The target is BH2274, a protein from the Bacillaceae, and the sequence used here may cover only one of its domains.

Target sequence: MKIIVTESAKSQLDKLELGDRAIRIVARDTYECSTMIEFYLAYDHVNQDDHVQSFHGMTWIYDEKAAEEIGEEVKVDFVPSQGFKLINRNQTLAYGQLIRTL

The site is made of strands and neighboring loops, chiefly target residues 30–39, 81–85 and 91–102. The starting design is a minibinder of 83 residues.

Starting sequence: GKITVHAKPGLEDIGRRLVRRLKEALRNFLSEIYIDQEKNGYYNIMFRYLRDGKWKAVPVAYAATADDVVRVAVEFIKEIVSQ

The two are predicted to dock like this:
Amino acid sequence: MKIIVTESAKSQLDKLELGDRAIRIVARDTYECSTMIEFYLAYDHVNQDDHVQSFHGMTWIYDEKAAEEIGEEVKVDFVPSQGFKLINRNQTLAYGQLIRTL
Amino acid sequence: GKITVHAKPGLEDIGRRLVRRLKEALRNFLSEIYIDQEKNGYYNIMFRYLRDGKWKAVPVAYAATADDVVRVAVEFIKEIVSQ
């Protein structure tokens, strides 16, 4: 999966105190309905089966489910006063997000 | 179309505030609104969207306060209407 980070998103991400954490692009089934997929961003550590990519000192991770649900490309954008936005090829996956610490 | 609001107990006012802001054009591609609060106290609003025979949650606002989560979700509504 190709990860595109816009200049707006990069500027906002540069303000984060990541430490040794990565940023995970998450896709998960909602337990209320197995046909509903939730997409978001979270701080996390690299797991054994993760796909790992590095951009300008930031580590990005995702698992096979996220790659399957999102497809070939994901864009990470930031909308001032609203939050992060995840977009695949013509569809908004998530809007108004923070990087979650769960 | 009809829009069903699924608000956890105590979050019904957020639901009413959002439904008040929905425009008729949005009712054709949104079927459900989910309003939840996580253990850490953050509010999560999701819209249920059907595409290519598969249902997907679109998280449209994630915020620490009810006022902020409503504000951000309303900004999403405005953005998709205006293109």

The binder's fourth strand forms backbone hydrogen bonds with target Tyr95 and Gly96. Its second and third strands reach target Met36, Glu38, Leu98 and Arg100, while its second helix lies against target Gln82, Lys85 and Tyr95.

All structures and outcomes here are computed predictions, not measurements. Each candidate makes one substitution in the template, the best design up to that point.

Ala57Asp alters a small residue on the binder's fourth strand that rests against target Met36. The candidate ranks far lower than the starting design, and no reliable pose emerges. A carboxylate probably suits the nonpolar methionine poorly, and target Glu38 nearby may repel it.

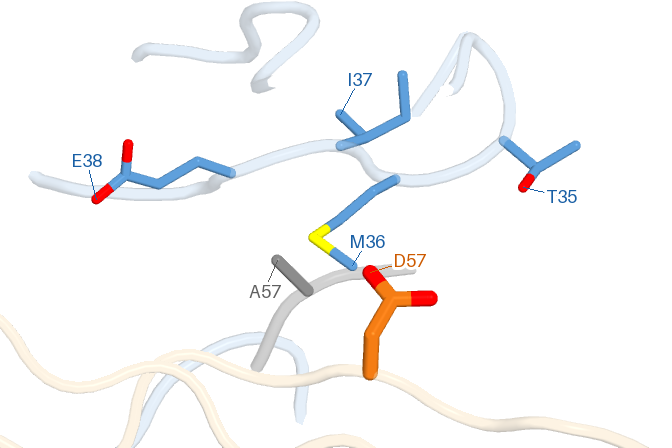
Ala57Asp near target Met36, Ile37 and Glu38, with the old side chain in gray, the new one in orange and target residues in blue. Each close-up shows one of several predicted models, with close polar atoms joined by dashes; a bond that most other predictions lack is treated as absent in the text.

Pro59Val replaces a proline on the same strand that touches target Glu38 and Ala94 and shares a backbone hydrogen bond with target Tyr95. It comes out far behind in the prediction. Valine keeps that bond and the Glu38 contact but loses Ala94. Binder Glu38 now approaches the like-charged target Glu38, and binder Arg71 loses its hydrogen bond to the backbone of target Ser81. The rigid ring may hold the strand in a shape that seats the wider interface.

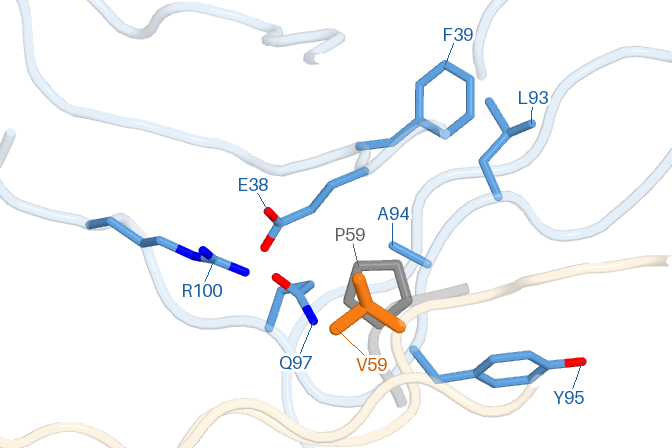
Pro59Val among target Glu38, Ala94 and Tyr95.

On the binder's third strand, Tyr42Leu exchanges an aromatic ring that lies against target Leu98. The result is far inferior by the score. Leucine makes no lasting target contact, and binder Pro59 slips off target Glu38. Being hydrophobic seems insufficient here without tyrosine's reach.

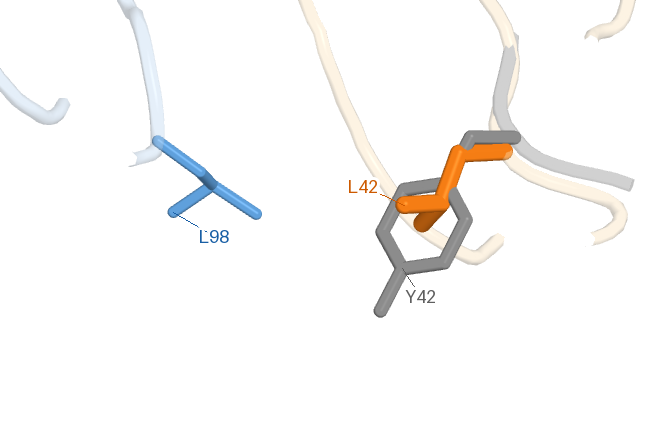
Tyr42Leu beside target Leu98.

Tyr62Ile changes a fourth-strand residue that contacts target Gln97, Leu98 and Arg100 and hydrogen-bonds through its backbone to target Gly96. This substitution is expected to hurt badly, and the complex cannot be placed with confidence. A short, branched side chain probably cannot cover the surface that the flat ring spans.

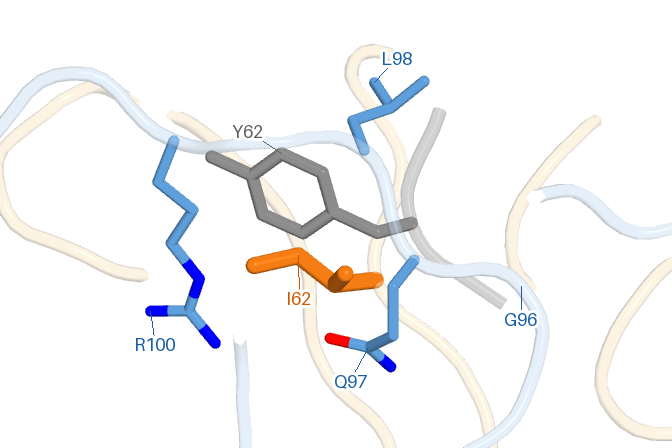
Tyr62Ile with target Gly96, Gln97, Leu98 and Arg100.

Tyr49Lys affects a third-strand residue with no persistent hold on the target. The candidate ranks lower. Lysine finds no partner either; binder Tyr62 leaves target Gln97, while binder Tyr34 and Val58 pick up target Tyr31 and Tyr95, respectively. These shifts give no clear explanation.

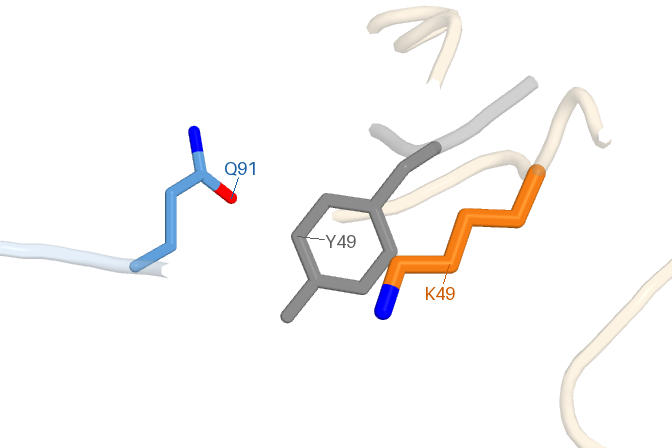
Tyr49Lys near target Gln91.

Ala57Lys puts a long, positive side chain in place of the alanine against target Met36. It comes out behind the template. Lysine keeps that contact and forms a salt bridge with target Glu32, but binder Tyr34 loses its own contact with Met36. Together with the aspartate result, this suggests a small, uncharged residue fits best, even when a salt bridge is available.

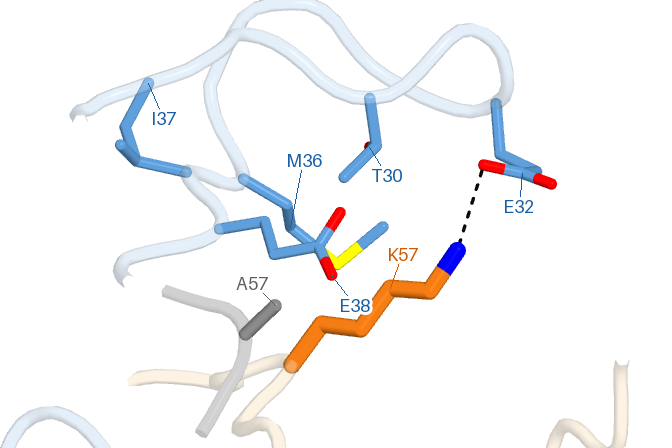
Ala57Lys near target Glu32, Met36 and Glu38.

Glu38Asp shortens an acid on the binder's second strand that forms a salt bridge with target Arg100. The candidate ranks higher and becomes the template. Aspartate gives up the bridge and has no stable target contact, while binder Asn40 gains a hydrogen bond to the backbone of target Thr101. The shorter side chain may let the adjoining binder loop settle against the target's tail.

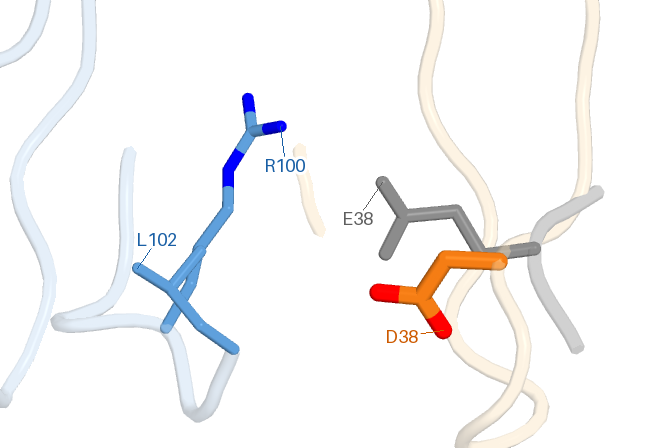
Glu38Asp in the binder, with target Arg100 and Leu102.

Leu30Asp introduces a charge in a binder loop, where leucine has no regular contact with the target. It is superior by the score and is carried forward alongside Asp38. The aspartate also stays clear of the target. Elsewhere, binder Glu75 and Phe76 engage target Gln82 and binder Val58 meets target Tyr95, although binder Ala61 and Val72 lose contacts with that tyrosine and binder Lys56 leaves target Gln91. The effect is presumably indirect, and the contacts do not settle its cause.

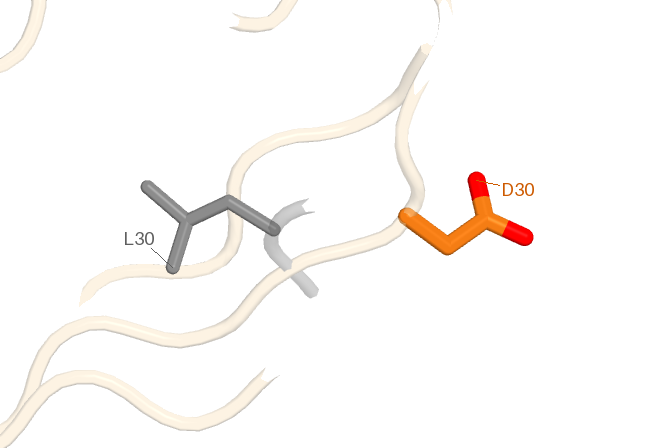
Leu30Asp, with the old binder laid onto the new pose and no target residue close enough to draw.

Asp68Glu lengthens an acid on the binder's second helix that has no steady partner on the target. The prediction is essentially unchanged, so the template stays. Glutamate likewise makes no contact, which probably explains the tolerance.

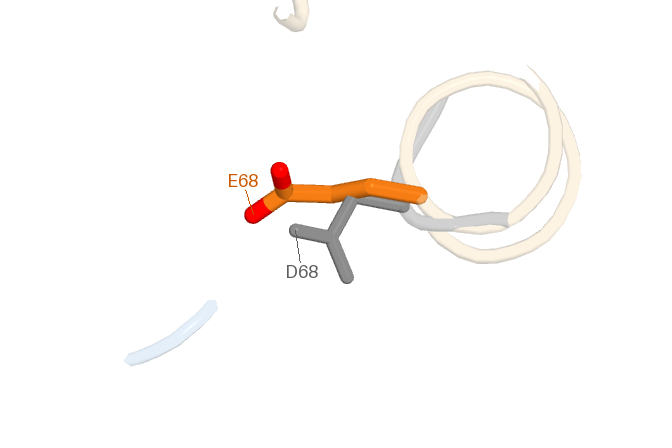
Asp68Glu, with no target residue near enough to show.

Arg20Glu reverses a charge on the binder's first helix, away from the target. The candidate ranks about level with the template and is not kept. The new acid also touches nothing on the target, so the sign of this charge appears to matter little.

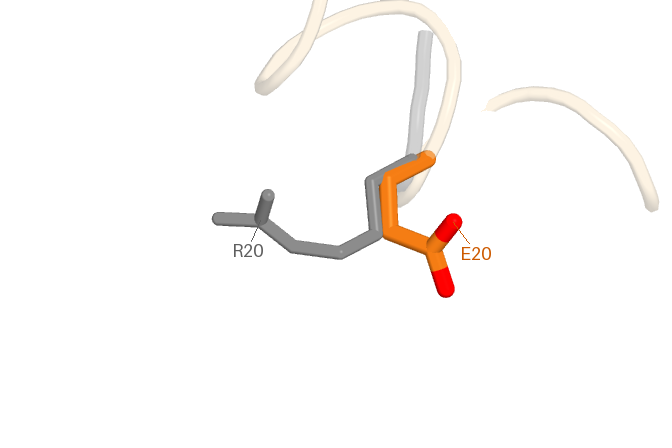
Arg20Glu, with no target residue within drawing range.

Asp36Tyr places a large ring on the binder's second strand, where aspartate only grazes target Tyr31. The substitution is expected to hurt. Tyrosine leans on target Glu32 and hydrogen-bonds to target Glu38, and binder Lys8 gains a salt bridge with Glu32. However, binder Tyr34 loses target Met36, binder Asn44 loses its hydrogen bond to target Arg100, and binder Met46 loses target Thr30. The ring's bulk seems to displace contacts worth more than those it adds.

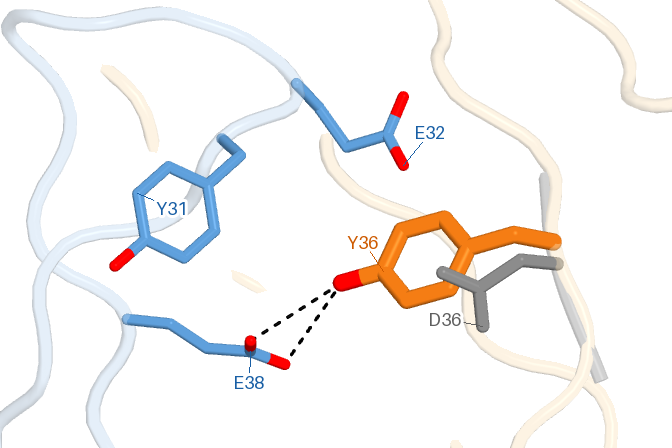
Asp36Tyr with target Tyr31, Glu32 and Glu38.

Asp36Glu extends the same aspartate, at the fringe of target Tyr31, while keeping its charge. It comes out roughly even, and the template retains Asp36. Glutamate sits near the like-charged target Glu38. Binder Lys8 again pairs with target Glu32 and binder Met46 again leaves target Thr30, but the contacts of binder Tyr34 and Asn44 survive, which may be why it fares better than tyrosine.

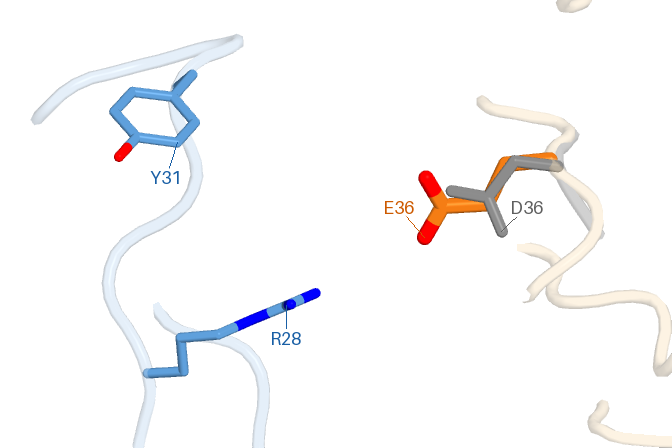
Asp36Glu near target Arg28 and Tyr31.

Tyr62Glu substitutes an acid for the binder ring that spans target Gln97, Leu98 and Arg100, beside the backbone bond to Gly96. The candidate is far inferior by the score, with no dependable pose. Glutamate could in principle pair with the arginine, but that apparently cannot replace the aromatic surface.

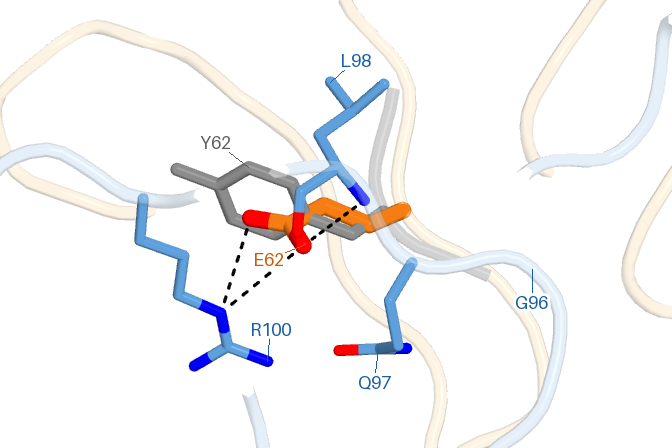
Tyr62Glu facing target Gly96, Gln97, Leu98 and Arg100.

Tyr34Phe removes the hydroxyl from a second-strand ring that rests on target Tyr31 and Met36. The ranking hardly moves, and the tyrosine stays. Phenylalanine preserves both contacts, suggesting that the ring does the work.

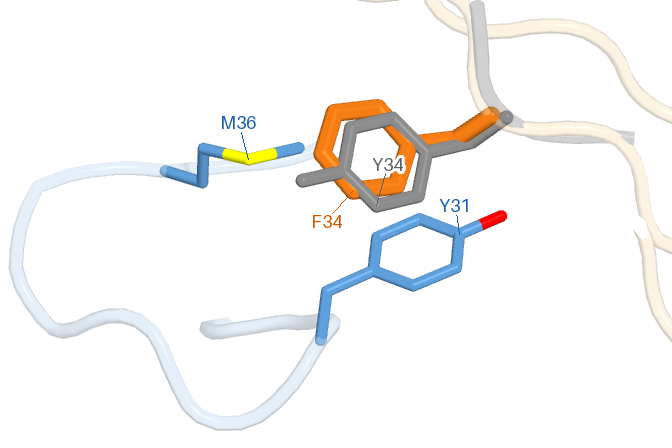
Tyr34Phe against target Tyr31 and Met36.

Ala63Ile enlarges a fourth-strand residue that just brushes target Leu98. It ranks far lower. Isoleucine gains no firm contact, while binder Asn44, Tyr62 and Arg71 lose their links to target Arg100, Gln97 and Ser81, respectively. Extra bulk next to Tyr62 probably disturbs how the binder sits.

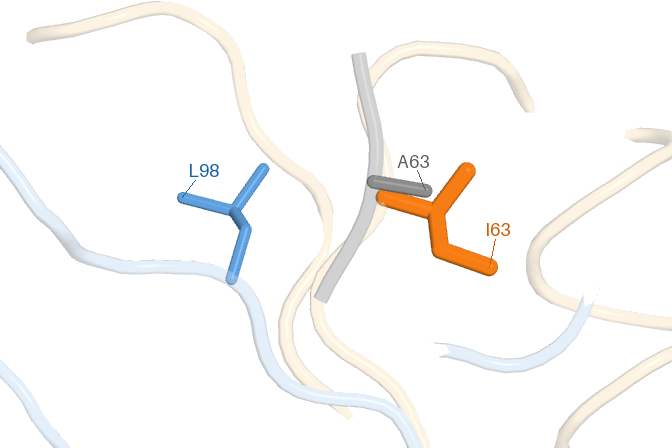
Ala63Ile beside target Leu98.

Tyr62Gln offers a neutral amide in place of the tyrosine that contacts target Gly96, Gln97, Leu98 and Arg100. The candidate falls far behind in the prediction, which yields no trustworthy pose. Hydrophobic, acidic and neutral polar replacements all fare alike, pointing to a need for tyrosine's broad ring.

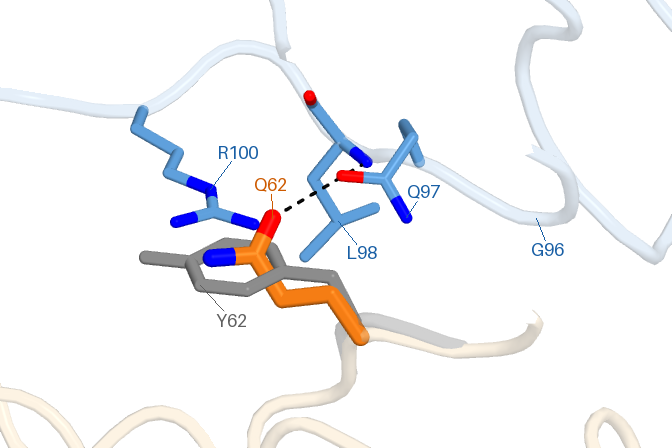
Tyr62Gln with target Gly96, Gln97, Leu98 and Arg100.

Phe76Thr puts a small polar residue on the binder's second helix, where phenylalanine touches target Gln82, Lys85, Tyr95 and Gly96. The change is expected to help and enters the template. Threonine keeps Gln82 and Tyr95. Binder Glu79 now lies against target Tyr95 and binder Gln83 hydrogen-bonds to it, though binder Glu75 loses its bond to target Gln82. Removing the ring may let the end of the helix close around the tyrosine.

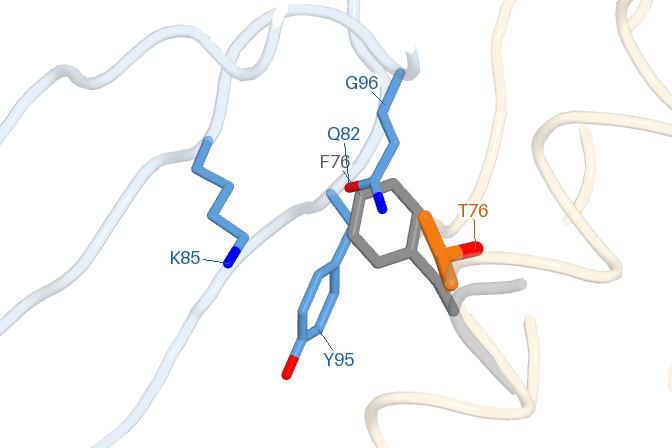
Phe76Thr among target Gln82, Lys85, Tyr95 and Gly96.

The best design combines Glu38Asp, Leu30Asp and Phe76Thr. It ranks far higher than the start, and its interface is predicted with confidence.

Final sequence: GKITVHAKPGLEDIGRRLVRRLKEALRNFDSEIYIDQDKNGYYNIMFRYLRDGKWKAVPVAYAATADDVVRVAVETIKEIVSQ

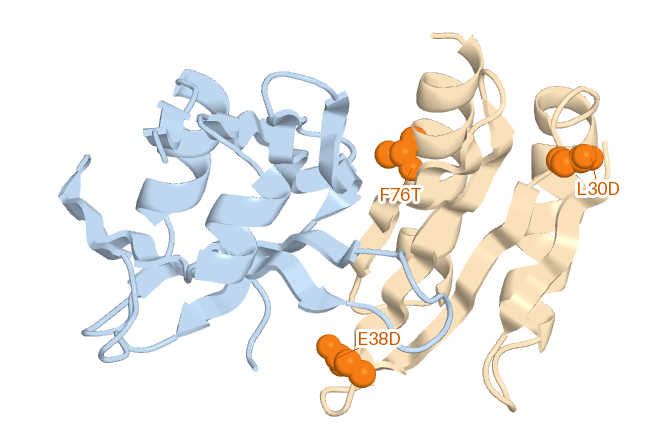
The final complex, with the target in pale blue, the binder in pale orange and side chains that differ from the start as orange spheres.

For this target, the predictions favor a binder strand paired with the backbone of target Tyr95 and Gly96, carrying proline at 59, tyrosine at 62 and small alanines at 57 and 63. Binder Tyr42 covers target Leu98, and either tyrosine or phenylalanine at binder position 34 covers target Met36. In the final model, binder Asn44 hydrogen-bonds to target Glu38 and Arg100, with binder Met46 against target Thr30, Met36 and Glu38, although neither binder position is varied here.

On the second helix, threonine is preferred to phenylalanine at 76, with binder Glu79, Ile80 and Gln83 gathered around target Tyr95. Aspartate is favored at binder positions 30 and 38, probably for indirect reasons, while positions 20 and 68 tolerate glutamate. The changes to avoid are loss of the rings at binder positions 42, 59 and 62, charge at 57, bulky side chains at 36 and 63, and lysine at 49. A new salt bridge or hydrogen bond is not expected to help if it displaces the packing around it.